The target is the PRC-barrel domain-containing protein from Proteinivorax.

Target sequence: MKRLSYLMGMPLLAIDKGEKVGELCEGYLNTQEHSIGGFILKKGTIITQPFGVFPNQVNVGESAIVLKEKEQPQVLDLPQHCFPYTKIKEKPIYTKNGENLGNIQDILFLKENGKILGFEVSDGIINDILNGRGIIPVPSSTIYGKDTIVVPNEVIDMANKQLALEDLKIHLENLDKNTSLDNNSWDTVEQY

Starting binder sequence: MSPEDQMLLGLVVEFFRDVINGRPLDDLDREIDKLTDAQIDRFAELRDRFQPLVLAAVRGDIN

The two are predicted to dock like this:
Amino acid sequence: MKRLSYLMGMPLLAIDKGEKVGELCEGYLNTQEHSIGGFILKKGTIITQPFGVFPNQVNVGESAIVLKEKEQPQVLDLPQHCFPYTKIKEKPIYTKNGENLGNIQDILFLKENGKILGFEVSDGIINDILNGRGIIPVPSSTIYGKDTIVVPNEVIDMANKQLALEDLKIHLENLDKNTSLDNNSWDTVEQY
Amino acid sequence: MSPEDQMLLGLVVEFFRDVINGRPLDDLDREIDKLTDAQIDRFAELRDRFQPLVLAAVRGDIN
Repeated sequence: MKRLSYLMGMPLLAIDKGEKVGELCEGYLNTQEHSIGGFILKKGTIITQPFGVFPNQVNVGESAIVLKEKEQPQVLDLPQHCFPYTKIKEKPIYTKNGENLGNIQDILFLKENGKILGFEVSDGIINDILNGRGIIPVPSSTIYGKDTIVVPNEVIDMANKQLALEDLKIHLENLDKNTSLDNNSWDTVEQY
Repeated sequence: MSPEDQMLLGLVVEFFRDVINGRPLDDLDREIDKLTDAQIDRFAELRDRFQPLVLAAVRGDIN
């Protein structure tokens, strides 16, 4: 796992050519796939698209990002549901009930495939619940609005819940074996 | 479910347990570092599948 902020300033290396191609200055989030959408070497402008690499073109190392063999950076034509991390950080996170969880401090993702595991959040009620910075999941129903990010109310219930997670493991294993739960699946709840 | 999927589901549960309890993720990160790329992709798929069910559990909708 990696935090996106840790990658900022890392060199992008073309090892097969023995050269440094540039340094990471930005990351884009794909808000539909819940993944890193791109690593940026040159930010876009009003007129120009950003320049960088897709996650599948590189291996994320400890001190550098390394181009896979025969890969090269390009202009990234990213869809409109991809946002720069700096813009996502500017937006406060609210629940649907209007509770301010705080702001994103960092993104936790799997370095091998770019999949986002969660947001590290602080400077809101999450501080009071988790005694500082906490990680929240990113549900598929998350709304990335112009001024705010909106998450389901259940995200705050996770932070407040003091339950024995052994029961959770048993429930998840039972669901995988068969349909031991009734028609009140979480997929149905998430749609409403 | 396969023994591999059982192990990976155990890591998914550990992720949510650590998140819910505000615990450091260092131990989980060490376990993820042992996985193959295919196992990491499968871990992500299982996490996405079961995240709605975790939200149900914290709300108290499942026994």

The structures and effects described here come from a structural model, so they are plausible predictions that no measurement has verified.

## Position 51

What does Q51→F do to the binder? Q51 rests against target P137 and hydrogen-bonds to the backbone of V138.

The variant is predicted to bind far better and becomes the working design. F51 gives up the hydrogen bond but covers target P137, V138, P139 and M158. A broad, nonpolar ring probably suits this hydrophobic patch better than an amide.

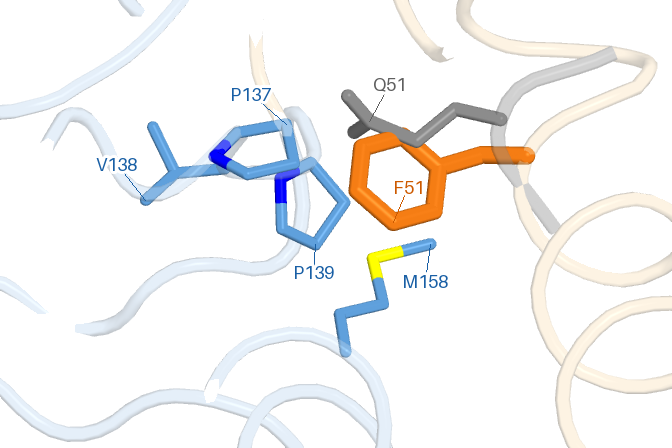
Q51→F beside target P137, V138, P139 and M158, with the old side chain gray, the new one orange and target residues blue. In every panel, a dashed line is a polar contact in that particular model; some don't hold up in repeat predictions, and the text doesn't count them.

## Positions 47 and 61

How do R47→F and D61→E fare together? R47 lies against target L117 and hydrogen-bonds to the backbones of L117 and V138; D61 has no stable contact.

A large gain in affinity is expected, and both mutations join the working design. F47 stays on L117, while E61 meets target K161 and forms a backbone hydrogen bond. Either the nonpolar pairing or the added contact could be responsible.

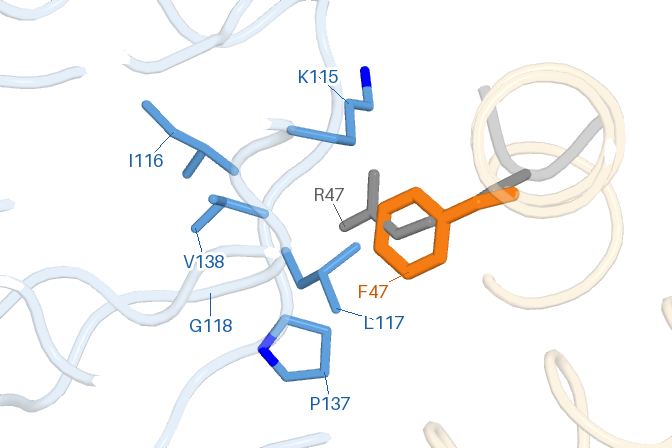
R47→F near target K115, L117 and V138.

## Positions 48, 53 and 61

What follows from D48→A, L53→F and E61→F? D48 forms a salt bridge with target K115, L53 touches L172 and L175, and E61 contacts K161.

This variant is predicted to bind far worse and is dropped. The model cannot place it reliably. Removing two acids near target lysines may hurt, but there are no new contacts to judge by.

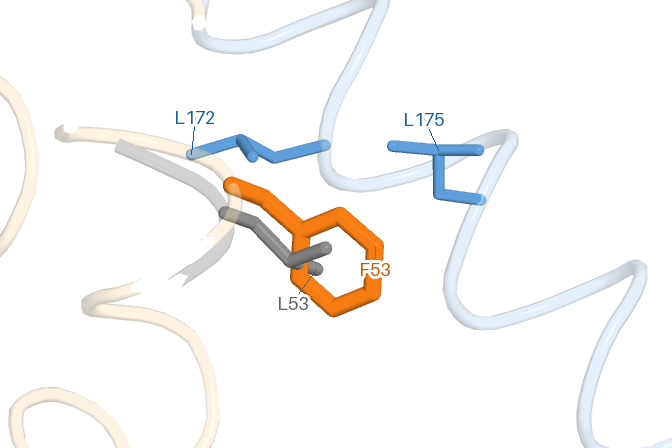
L53→F near target L172 and L175, with the variant overlaid on the earlier pose.

## Positions 19, 43 and 44

What about V19→A, F43→H and A44→D? V19 touches target I135 and P137, F43 covers L110 and L117, and A44 meets K115.

The combination is expected to reduce affinity and is not kept. The binder shifts, A19 loses P137, and H43 only grazes L110. New hydrogen bonds, from A19's backbone to target I135 and from D44 to N113, apparently cannot repay the lost hydrophobic contact.

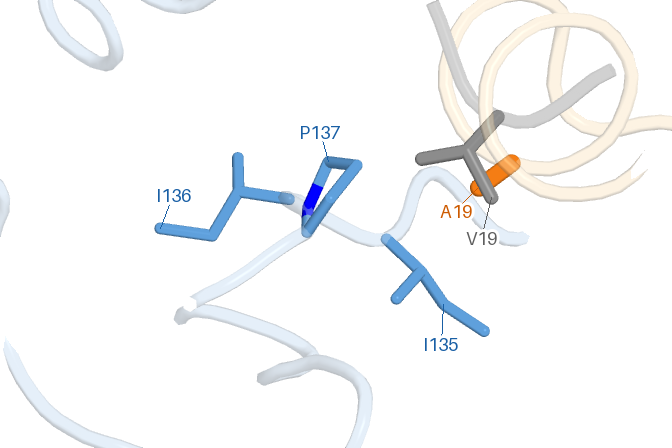
V19→A beside target I135, I136 and P137.

## Positions 40, 53 and 55

How does the binder respond to I40→L, L53→M and L55→Y? I40 touches target E112 and N113, L53 meets L172 and L175, and L55 nestles among P152, E154, V155 and M158.

It is predicted to bind far worse, so the working design stands. In a shifted pose, L40 keeps only E112, M53 has no lasting contact, and Y55 moves to target P137. Tyrosine may be too bulky for the leucine's site, though all three mutations lose contacts.

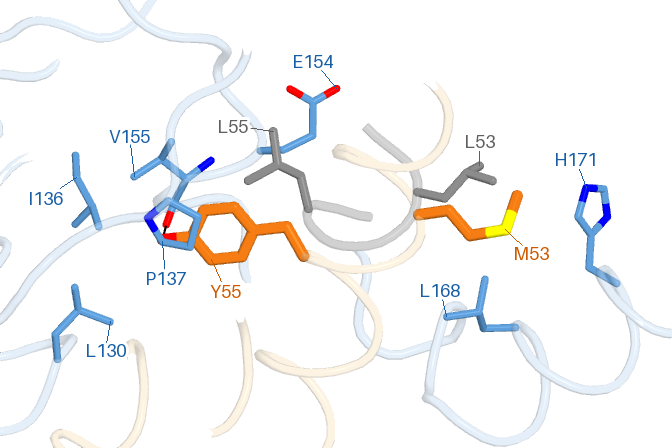
L55→Y and L53→M near target P137, E154, V155 and H171, with the old binder overlaid on the new pose.

## Position 51 again

What does F51→L do alone? F51 spans target P137, V138, P139 and M158.

A large reduction in affinity is expected, and F51 stays. L51 retains the first three contacts but misses M158. Hydrophobicity alone seems insufficient, and a flat ring may fit the prolines better than a branched chain.

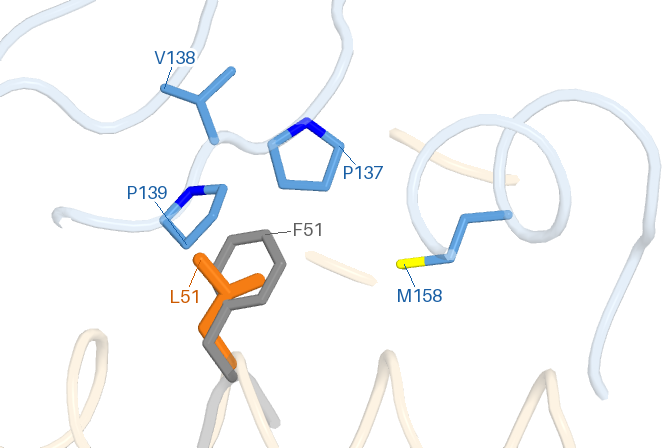
F51→L beside target P137, V138, P139 and M158.

## Positions 47 and 54

What comes of F47→I with V54→I? F47 rests on target L117, while V54 just brushes L172.

The variant is predicted to bind worse and is set aside. I47 hardly reaches L117, and binder F43 loses that contact too. I54 only skims target M158, L168 and L172. Thinner coverage of L117 is a plausible cause.

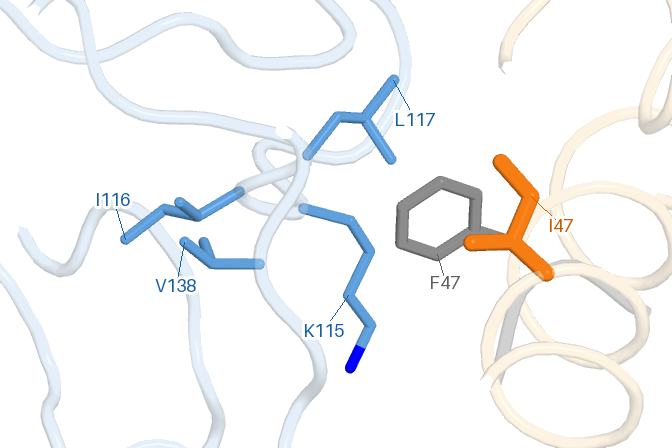
F47→I near target K115, I116, L117 and V138.

## Position 58

How does V58→W fare? V58 sits against target D157 and M158.

This mutation is expected to reduce affinity, so it is left out. W58 hydrogen-bonds to the backbone of D157 and touches M158, K161, Q162 and L163. However, the binder moves, and its V19, I20 and N21 lose contacts. The large ring probably gains its place at their expense.

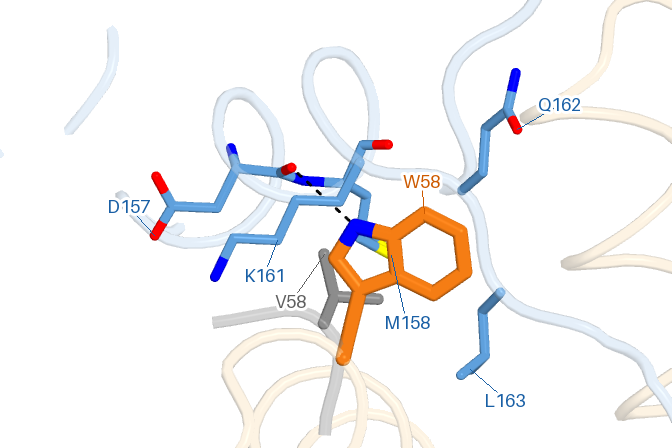
V58→W among target D157, M158, K161, Q162 and L163.

## Positions 15 and 54

What happens with F15→Y and V54→Y? F15 contacts target M1, L108, L117 and P137; V54 lightly touches L172.

The pair is predicted to bind far worse and is discarded. The pose changes, and Y54 reaches target M158, L163, L165 and L168. Y15 keeps only L117, hydrogen-bonding to its backbone. Its hydroxyl may suit this nonpolar site poorly, although neither mutation is tested alone.

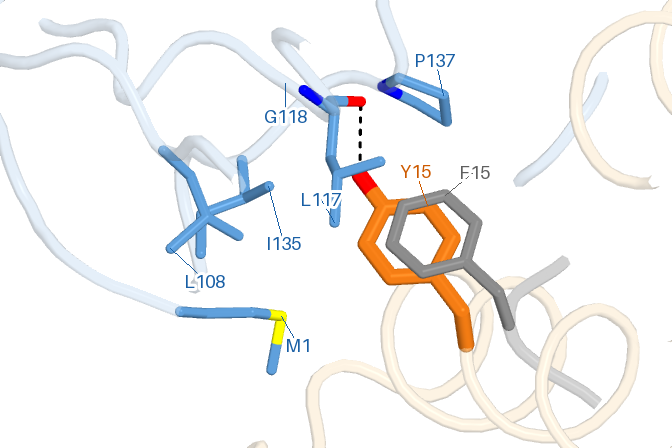
F15→Y near target M1, L108, L117 and P137.

## Positions 40 and 53

What is the effect of I40→M with L53→V? I40 meets target E112 and N113, and L53 lies against L172 and L175.

Together they are expected to reduce affinity, and neither is kept. M40 loses N113, V53 trades L175 for V189, and binder R49 loses its salt bridge to target D176. The original side chains may fit these surfaces more closely.

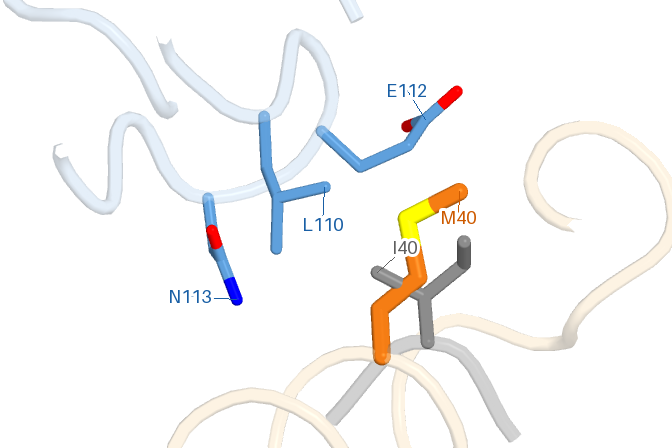
I40→M beside target L110, E112 and N113.

## Positions 20 and 51

Where do I20→G and F51→H lead? I20 touches target M158, K161 and L163, while F51 covers P137 through P139 and M158.

The variant is predicted to bind about as well, leaving the working design unchanged. G20 barely meets target A159, and H51 keeps P137 through P139 but not M158. Histidine's flat ring, or a shifted pose with a salt bridge from binder R17 to target E166, may compensate.

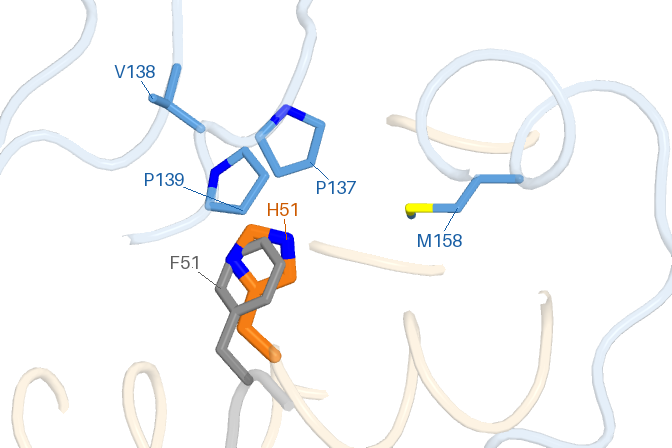
F51→H beside target P137, V138, P139 and M158.

## Positions 19 and 53

What do V19→I and L53→F bring? V19 contacts target I135 and P137; L53 contacts L172 and L175.

Affinity is expected to stay about level, and the working design stands. As the binder shifts, I19 adds target M158 while F53 finds no steady partner, so gain and loss may cancel. This suggests that L53→F alone does not explain the earlier loss alongside D48→A and E61→F.

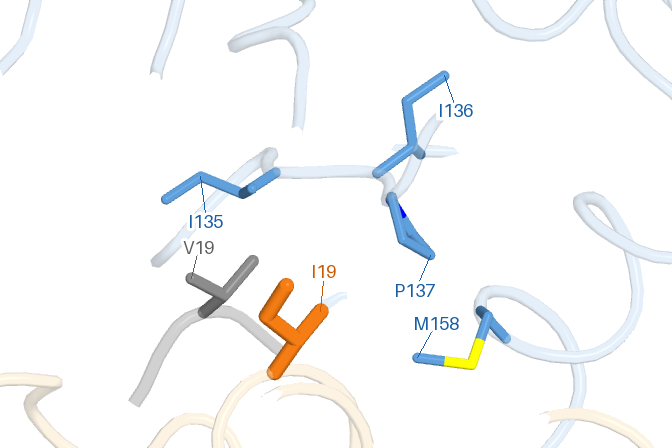
V19→I near target I135, I136, P137 and M158.

## Positions 29, 54 and 58

How do D29→S, V54→Y and V58→N act together? D29 touches target M1 and hydrogen-bonds to its backbone, V54 grazes L172, and V58 meets D157 and M158.

This variant is predicted to bind better and becomes the working design. In a new pose, S29 preserves the M1 contacts, Y54 lies against target P137 and V155, and N58 touches E154. Y54 and N58 also hydrogen-bond to the backbones of V155 and E154, respectively, which may help anchor the binder. Since Y54 fared poorly with Y15, its value probably depends on the accompanying mutations.

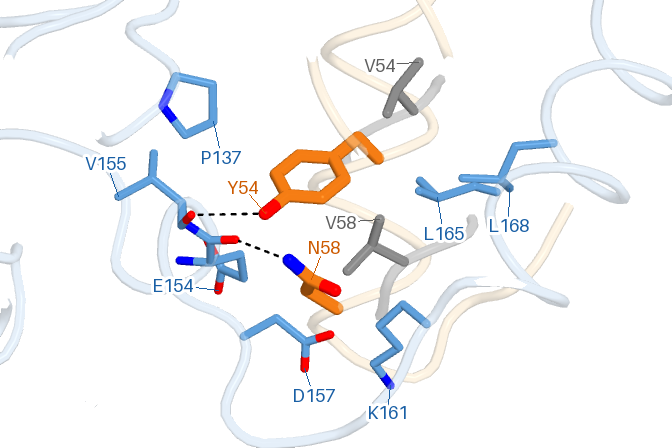
V58→N and V54→Y near target P137, E154, V155 and D157.

## Positions 16, 40 and 47

What results from F16→I, I40→M and F47→L? F16 touches target P137 and L165, I40 meets L110 and E112, and F47 covers K115 and L117.

The three are expected to reduce affinity greatly and are dropped. No dependable pose emerges, so contacts cannot explain the result, though removing two rings may strip too much hydrophobic surface.

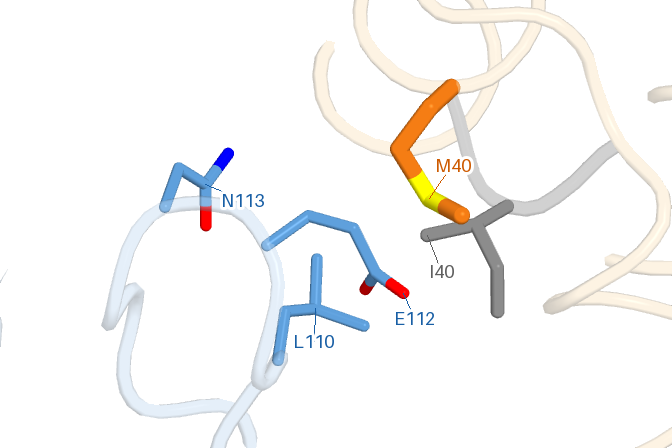
I40→M near target L110, E112 and N113.

## Position 17

What does R17→H change? R17 lies along target L165 and forms a salt bridge with E166.

The variant is predicted to bind far worse, so R17 remains. H17 touches target A164 and L165 and hydrogen-bonds to the backbone of L163, but the salt bridge disappears. The binder shifts, and its L9 leaves target K169 and L172. Shorter and mostly uncharged, histidine probably cannot replace arginine's link to E166.

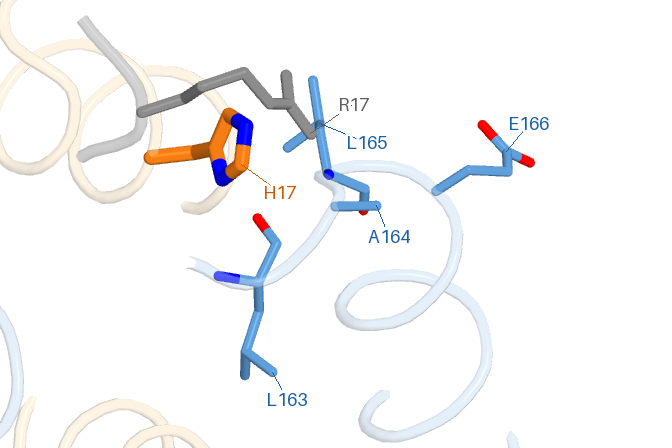
R17→H beside target L163, A164, L165 and E166.

## What this target wants

The best design carries D29→S, R47→F, Q51→F, V54→Y, V58→N and D61→E, and is predicted to bind far better than the starting binder.

Final binder sequence: MSPEDQMLLGLVVEFFRDVINGRPLDDLSREIDKLTDAQIDRFAELFDRFFPLYLAANRGEIN

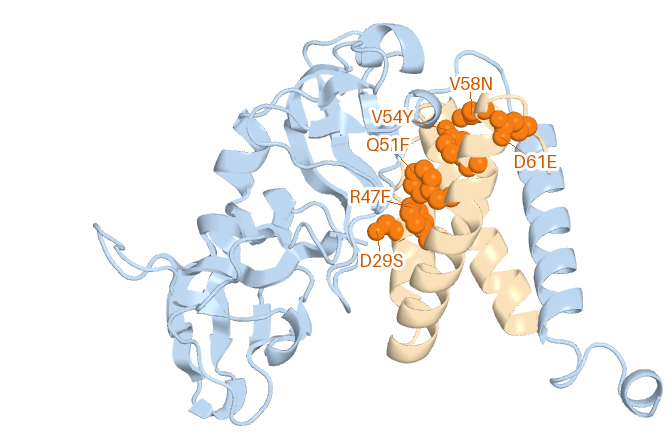
The final complex, with the target pale blue, the binder pale orange and side chains that differ from the start as orange spheres.

The predictions favor a hydrophobic, largely aromatic binder face. Single mutations give the clearest support to phenylalanine at binder position 51, over target P137 through P139, and arginine at 17, beside target E166.

Combined mutations more tentatively favor binder F15, F43 and F47 around target L117, along with I40 near target L110 and E112. They also favor binder L53 on target L172 and L55 by target P152 and V155. Binder Y54 and N58, introduced together with S29, supply hydrogen bonds to the target backbone, while binder D48 pairs with target K115.

The predictions argue against leucine at binder position 51, histidine at 17 and tryptophan at 58, and more cautiously against replacing the rings around target L117. An added hydrogen bond is no assurance of better predicted binding when established contacts are lost.